# A nanobody against the mannitol-specific phosphotransferase enzyme IIA component

The target is the mannitol-specific phosphotransferase enzyme IIA component: MSKVLNENNIFLGLDSVSKEEAITLAGRKLVENGYVKEEYIPAMLEREKVMTTYMGMGVAIPHGVNEAKKEILSSGIVILQFPNGIDFDGEKAYLLIGIAGVGDEHLEILSNIAVVLDDDLTERLKNSNDKQAFMEAFAN

The starting nanobody, numbered sequentially along its chain: EVKLVESGGGLVQPGGSLRLSCAASGSILLFNVIGWYRQTPGKQRDLVADILVDGKAKYGDSVKGRFTISRDNTKNTVYLQMNSLKPEDTAVYYCYGVSWLLKEYWGQGTQVTVSS

The two are predicted to dock like this:
């Protein structure tokens, strides 16, 4: 599990933009890191329209619709930090965790994220400039 | 595999109360939405209530003001408080969740019977 997160997957200090722009940016980082093809990006926007990927506690987990799994090249995540938040229909997301998962790894990644999330973690991380803190929080 | 398990059903008199619990074997944070449907014989399952991770809830029209859904992330459990029960509330109550991957999960159901 530690192989899906390293310093190249963490992007700090990002300016607030629209929800759609933030999801698009998360998708571009997944492409740049070699996890997905570009066609996955519109699938992530499509997924948000079906049902929001905001999970509470200041965190959203954008990922693509299931029909776009063929666009996933390997499992990985990217973490985008927006200290001033992204509006998800009235809720603020300070962390967007873009997710690409092959097969059973997708559920494993979600489980690891779910175990560590709480309001205190997000509060500590939303203004942190230390990528190591993110790696320690989401390791395993 | 994540499983949803209901408890708290039973027999109650009209006007009474019950509290249903739905325990997830994994984290309930794996669900975009989680809640309750009910079914009487020969009918479709009807939404009773559901709740999002952020606490926003929706209720079926026939239960608004009488039922309250809540979630406890630390216990991985969703609750349905049912007050002012009526005979027409008699049904099998199913816990229902939709994961972040939009996969549907259903519990096995718990019987609620409202009868004098």
């Amino acid at each position: 599990m530690s192989k899906v997160l390293n310093e190249n997957n963490i992007f700090l200090g990002l300016d607030s933009v629209s929800k759609e722009e933030a999801i698009t940016l998360a998708g571009r980082k997944l492409v740049e890191n070699g996890y997905v093809k570009e066609e996955y990006i519109p699938a992530m926007l499509e997924r948000e329209k079906v049902m929001t990927t905001y999970m509470g506690m200041g965190v959203a987990i954008p990922h693509g619709v299931n029909e776009a799994k063929k666009e996933i090249l390997s499992s990985g995540i990217v973490i985008l930090q927006f200290p001033n938040g992204i509006d998800f229909d009235g809720e603020k997301a300070y962390l967007l965790i873009g997710i690409a998962g092959v097969g059973d790894e997708h559920l494993e990644i979600l489980s690891n994220i779910a175990v560590v999330l709480d309001d205190d973690l997000t509060e500590r991380l939303k203004n942190s400039n230390d990528k190591q803190a993110f790696m320690e929080a989401f390791a395993n | 595999e994540v499983k949803l398990v209901e408890s708290g059903g039973g027999l109650v008199q009209p006007g009474g109360s019950l509290r249903l619990s739905c325990a997830a074997s994994g984290s309930i944070l794996l669900f975009n939405v989680i809640g309750w449907y009910r079914q009487t014989p020969g009918k479709q399952r009807d939404l009773v209530a559901d709740i999002l991770v952020d606490g926003k809830a929706k209720y079926g029209d026939s239960v608004k003001g009488r039922f309250t859904i809540s979630r406890d992330n630390t216990k991985n459990t969703v609750y349905l408080q049912m007050n002012s029960l009526k005979p027409e509330d008699t049904a099998v109550y199913y816990c229902y969740g939709v994961s972040w991957l939009l996969k549907e999960y259903w519990g096995q159901g718990t019987q609620v019977t409202v009868s004098s």

Every structure and outcome here is computed, and none is measured.

## The CDR1 and CDR3 loops

Binder Leu29 packs on target Met57 and Ala114, and Val98 grazes target Met51. Binder Trp100 lies against target Thr53, Tyr54, Met55, Ile61 and Leu110, with backbone hydrogen bonds to Arg47 and His63. Is L29I/V98A/W100I expected to keep, gain or lose binding?

It is likely to lose binding. Ile29 trades target Met57 for Met55, Ala98 makes no steady contact, and Ile100 gives up target Tyr54, Met55 and the His63 bond. Isoleucine probably cannot cover as much surface as tryptophan, though all three mutations may contribute.

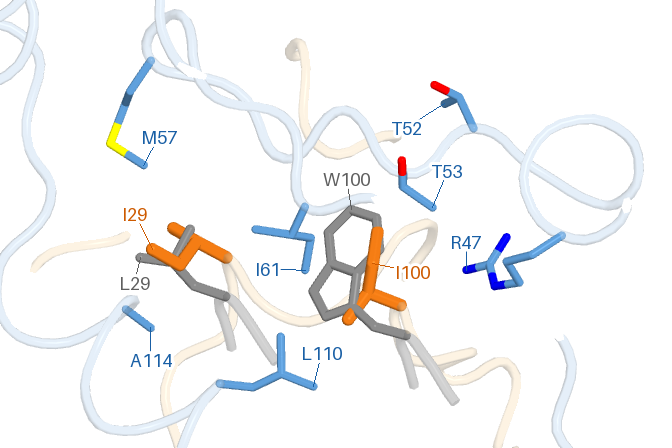
W100I and L29I near target Arg47, Ile61 and Ala114, with old side chains gray, new ones orange and target residues blue. In every panel, a dashed line is a polar contact in that particular model; the discussion ignores those that don't recur across predictions.

Beside Leu29, binder Leu30 rests on target Leu110 and Ser111. How does L29D/L30M compare in predicted affinity with the running best, still the starting design?

It falls far short, with no reliable binding mode. A charge against nonpolar target Met57 and Ala114 is a plausible cause.

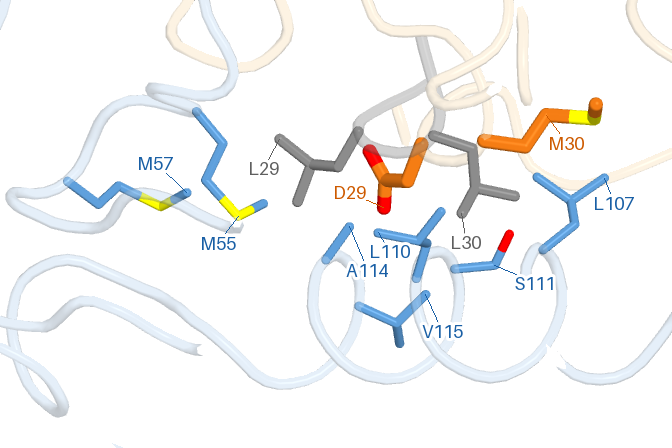
L30M and L29D near target Met57, Leu110 and Ala114.

Binder Leu102 packs against target Arg47 and Val50. Is predicted binding worse or better with L102Y?

Much worse. The model cannot place this variant with confidence, so no contacts explain the result.

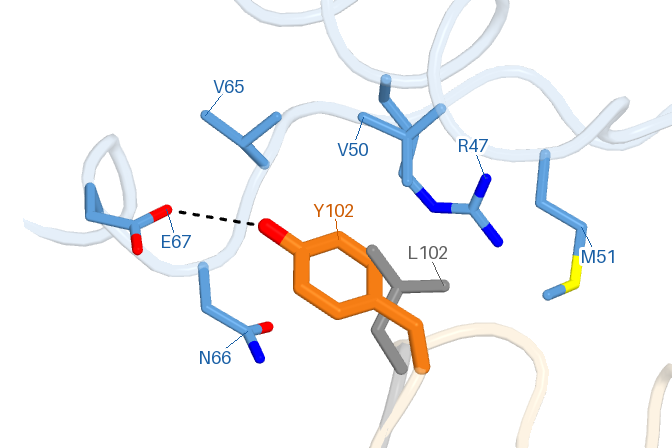
L102Y near target Arg47 and Val50.

Binder Leu29 and Leu30 together cover target Met57, Leu110, Ser111 and Ala114. Is it true that L29Y/L30K is predicted to bind more poorly than the running best?

No, it is comparable, and the running best stays. Tyr29 lies on target Ser111, Ala114 and Val115, and Lys30 on target Leu107. The new packing may offset losses elsewhere, including binder Asn32's hydrogen bond to target Arg47.

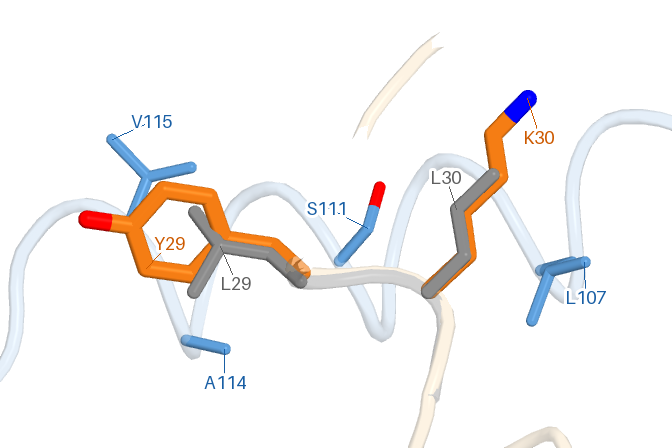
L29Y and L30K near target Leu107, Ala114 and Val115, with the old binder overlaid on the new pose.

Binder Leu30 touches target Leu110, Val53 touches target Met55, and Trp100 spans both. Does L30F/V53P/W100T leave modelled binding better or worse?

Far worse, with no dependable pose. Shrinking the tryptophan probably removes much of the packing, but its effect cannot be separated from the others.

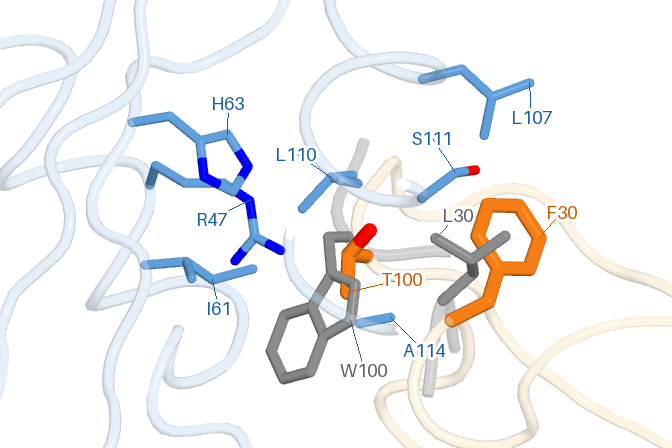
W100T and L30F near target Ile61, His63 and Leu110.

Binder Ser27 only brushes target Ala114, while Leu29 and Leu30 pack on the helix carrying it. What is S27Y/L29F/L30S predicted to do to the interaction?

It loosens it. Tyr27 finds no steady partner, Phe29 keeps only target Ala114, and Ser30 just grazes target Leu107. Thinner hydrophobic cover of the helix is a likely reason.

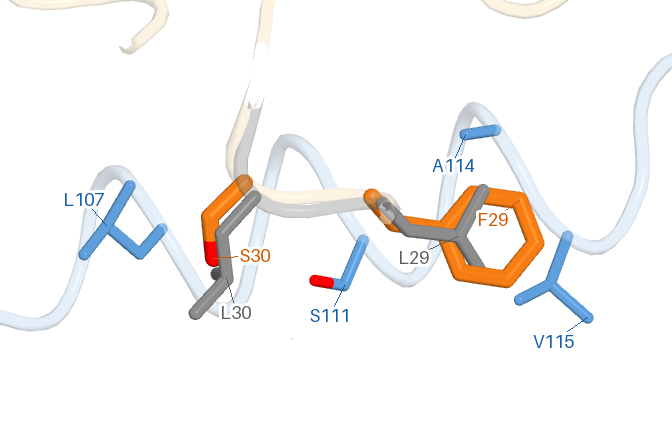
L29F and L30S near target Leu107, Ser111 and Ala114, with the old binder overlaid on the new pose.

## Around the tryptophan of CDR3

Binder Ser99 makes only faint contact with target Arg47. Is S99P expected to keep, gain or lose binding?

It is likely to lose binding. Pro99 has no steady contact, and binder Asn32 loses its bond to target Arg47. Proline may constrain the loop unfavorably.

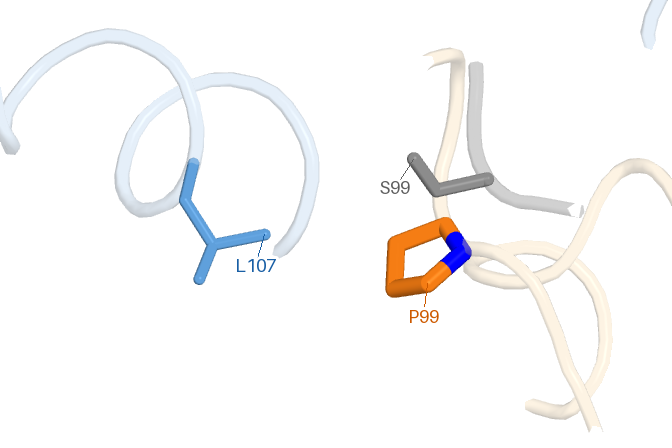
S99P near target Leu107.

Binder Lys58 has no steady contact, and Val98 grazes target Met51. Binder Leu101 packs on target His106 and Leu110, its backbone hydrogen-bonded to Asn66. How does K58N/V98L/L101D compare with the running best in predicted affinity?

It matches closely and is not adopted. Asn58 still has no steady partner, while Leu98 packs on target Met51. Asp101 forms a salt bridge with target Lys69 and a hydrogen bond to His106, but leaves Leu110. Gains and losses seem to cancel.

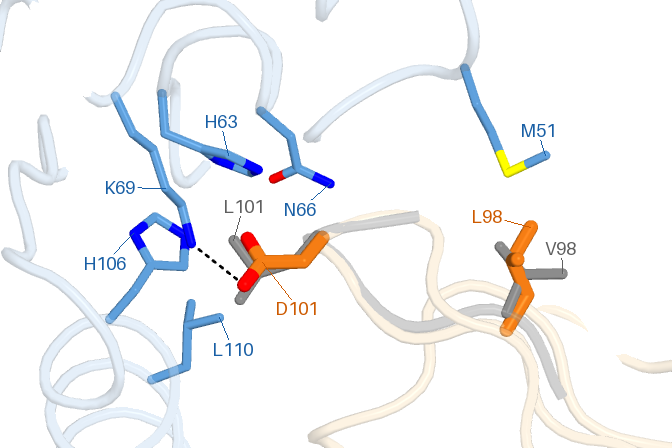
L101D and V98L near target Met51, Lys69 and His106.

Binder Val33 packs on target Met51, and Leu101 on target His106 and Leu110. Is predicted binding worse or better with V33A/L101Y?

Better, and this becomes the running best. Ala33 hardly reaches target Met51, while Tyr101 keeps the leucine's contacts and adds target His63. The broader ring plausibly helps, although neither mutation is tested alone here. Binder Lys56 also gains a hydrogen bond to the backbone of target Asp89.

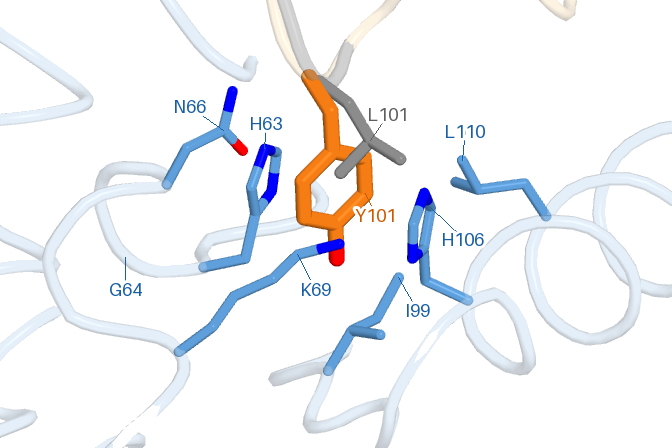
L101Y near target His63, His106 and Leu110.

## CDR2 and the surface around target Met51

Binder Val53 packs on target Met55, and Leu102 on target Arg47 and Val50. Binder Asp54 touches target Tyr54 and sits near the like charge of Glu91. Is it true that V53A/D54Y/L102Y is predicted to bind more poorly than the running best?

No, it is predicted to bind more strongly, and all three mutations carry forward. Ala53 and Tyr102 keep their predecessors' partners, and binder Tyr54 packs on target Tyr54 and Glu91. Relief of charge repulsion may contribute. L102Y fared very badly alone in the starting design, so its effect appears to depend on context.

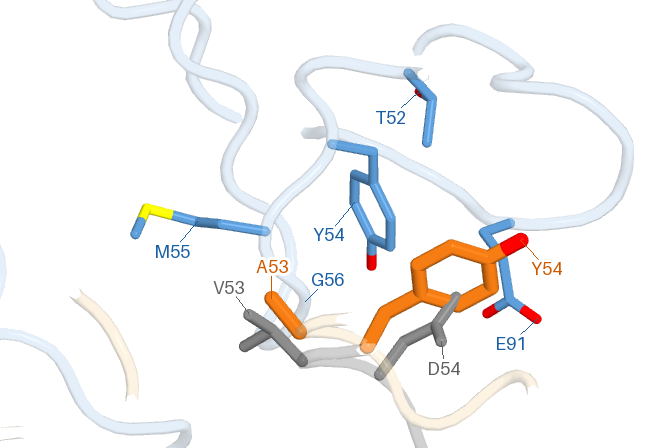
D54Y and V53A near target Tyr54, Met55 and Glu91.

Binder Leu52 packs on target Met51, Ala53 on target Met55, and Tyr54 on target Tyr54 and Glu91. Does L52E/A53P/Y54F leave modelled binding better or worse?

Far worse. Pro53 and Phe54 retain those contacts, but Glu52 leaves target Met51 and only skims Thr52. Binder Asn32 also loses its bond to the backbone of target Thr52. A charge probably suits the methionine poorly, and proline may strain the loop.

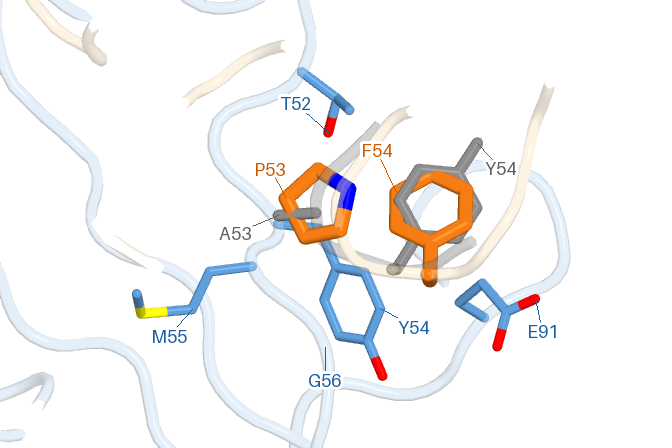
Y54F and A53P near target Thr52, Tyr54 and Met55.

Binder Asn32 hydrogen-bonds to target Arg47 and the Thr52 backbone while packing on Met51, and binder Ala53 touches target Met55. What is N32F/A53L predicted to do to the interaction?

It loosens it greatly, leaving no trustworthy pose. Phenylalanine cannot make the asparagine's side-chain bonds, and both larger residues may crowd the site.

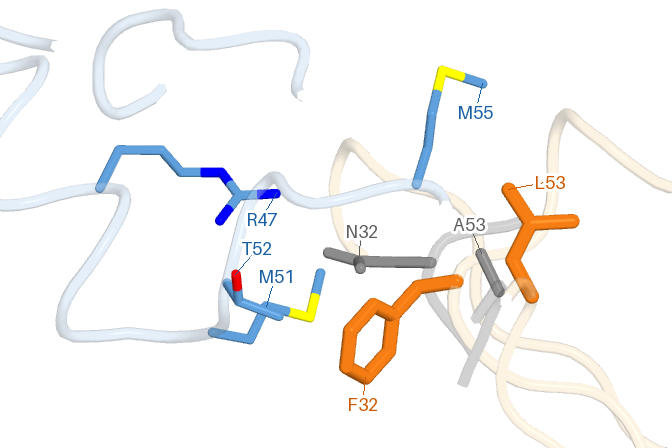
N32F and A53L near target Arg47, Met51 and Met55.

Binder Asn32 and Leu52 both contact target Met51, while Tyr101 packs on target His63, Lys69, His106 and Leu110. Is N32D/L52G/Y101R expected to keep, gain or lose binding?

It is likely to lose a great deal, and its placement is uncertain. Glycine has no side chain to pack, and arginine may be repelled by target Lys69.

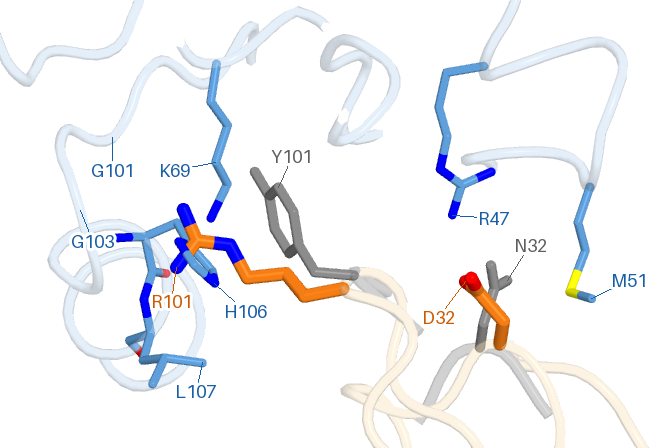
Y101R and N32D near target Arg47, Lys69 and His106, with the variant overlaid on the earlier design's pose.

Binder Leu29 touches target Met57 and Ala114, Asn32 bonds to target Arg47 and Thr52, and Tyr54 meets target Tyr54 and Glu91. How does L29Y/N32A/Y54F compare with the running best in predicted affinity?

It falls short. Tyr29 keeps only target Met57, Ala32 only target Met51, and Phe54 adds target Thr52. The missing hydrogen bonds and Ala114 contact may outweigh that addition.

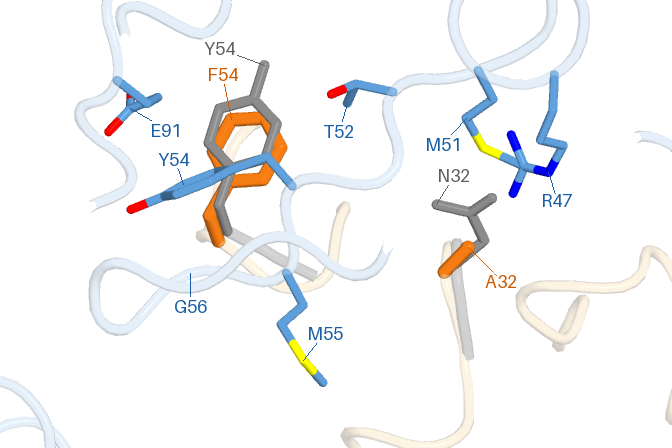
Y54F and N32A near target Arg47, Thr52 and Glu91.

## The CDR1 leucines and the tip of CDR3

Binder Leu29 still rests on target Met57 and Ala114. Is predicted binding worse or better with L29I alone?

Worse. As in the first trial, Ile29 swaps target Met57 for Met55. Since the two side chains are equal in size, shape seems to matter here.

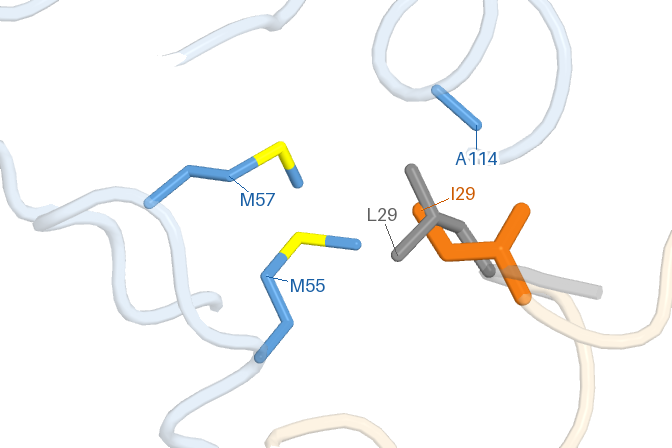
L29I near target Met55, Met57 and Ala114.

Binder Ser99 now has no steady contact with the target. Is it true that S99D is predicted to bind more poorly than the running best?

No, predicted binding is stronger, making this the running best. Asp99 has no steady contact either, so contacts do not explain the gain. Loop shape or longer-range attraction to target Arg47 might.

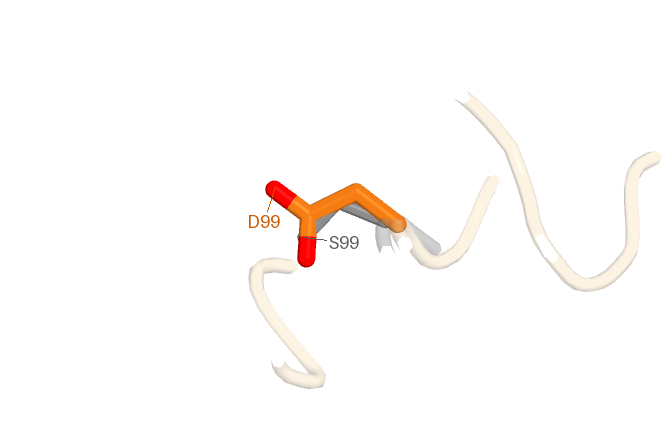
S99D, with no target residue close enough to be drawn.

Binder Leu30 packs on target Leu110, Tyr54 on target Tyr54 and Glu91, and Trp100 on target Thr53, Met55, Ile61 and Leu110. Does L30Y/Y54V/W100K leave modelled binding better or worse?

Far worse, with no convincing pose. Lysine is probably a poor match for the tryptophan's largely nonpolar site, though the other mutations may share the blame.

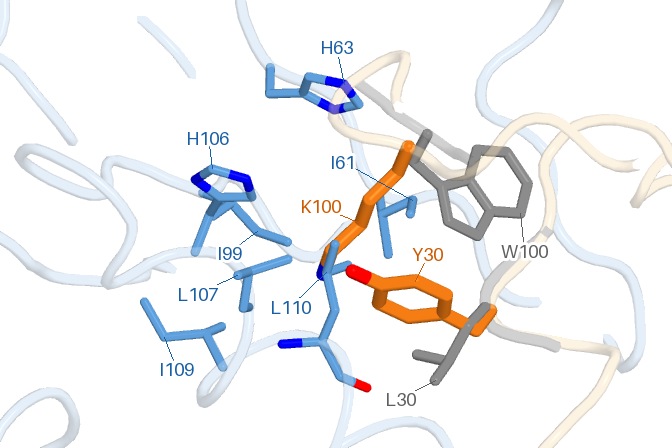
W100K and L30Y near target Ile61, His63 and Leu110, with the variant overlaid on the earlier design's pose.

Binder Tyr101 covers target His63, Lys69, His106 and Leu110. What is Y101D predicted to do to the interaction?

It loosens it sharply. Asp101 again makes the salt bridge to target Lys69 and the bond to His106, but loses the packing on His63 and Leu110. Aspartate roughly matched leucine when other mutations came with it, but the tyrosine's broad packing appears to be worth much more than these polar contacts.

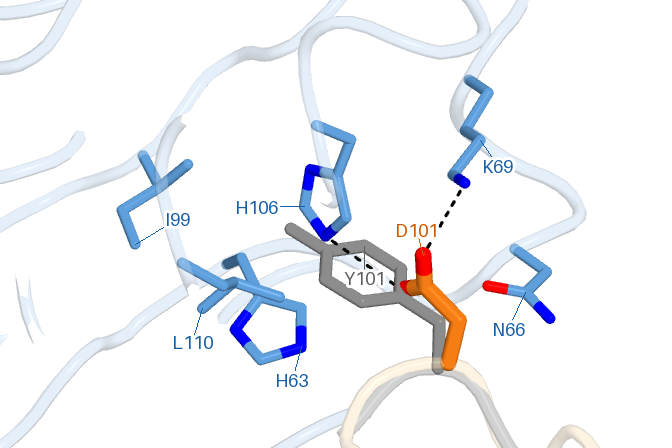
Y101D near target His63, Lys69, His106 and Leu110.

## The whole interface

The best design carries V33A/V53A/D54Y/S99D/L101Y/L102Y. It is predicted to bind far better than the start, and its interface is modelled with confidence.

Its sequence is: EVKLVESGGGLVQPGGSLRLSCAASGSILLFNAIGWYRQTPGKQRDLVADILAYGKAKYGDSVKGRFTISRDNTKNTVYLQMNSLKPEDTAVYYCYGVDWYYKEYWGQGTQVTVSS

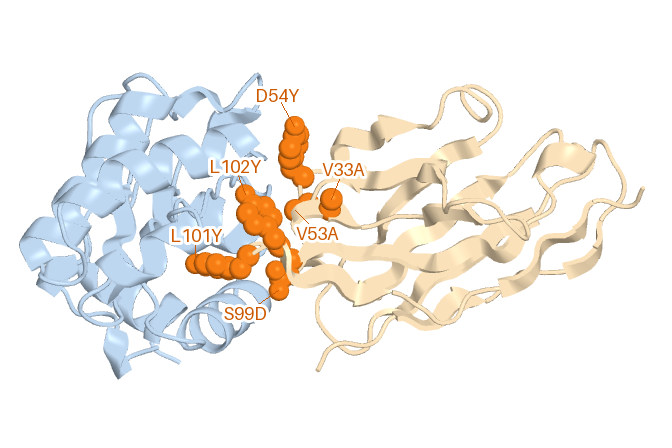
The final complex, with the target pale blue, the binder pale orange and side chains that differ from the start as orange spheres.

The predictions favor an aromatic core in CDR3. Binder Trp100 covers target Thr53, Met55, Ile61 and Leu110, and Tyr101 covers target His63, Lys69, His106 and Leu110, each also bonding through its backbone. Binder Tyr102 packs on target Val50 and Arg47 and hydrogen-bonds to the latter, though it is tolerated only in the later design. Aspartate is favored at binder position 99 despite making no steady contact.

Around this core, the favored binder has Leu29 against target Met57 and Ala114, Leu30 on target Leu110, and a small polar Asn32 bonding to target Arg47 and Thr52. In CDR2 it has hydrophobic Leu52 on target Met51, small Ala53 on target Met55, and a neutral ring at position 54 beside target Glu91.

Single mutations argue against binder Ile29, Pro99 and Asp101 in place of tyrosine. Combined mutations warn, less firmly, against replacing Trp100 or Asn32, putting proline at 53, or placing acidic side chains at 29 or 52.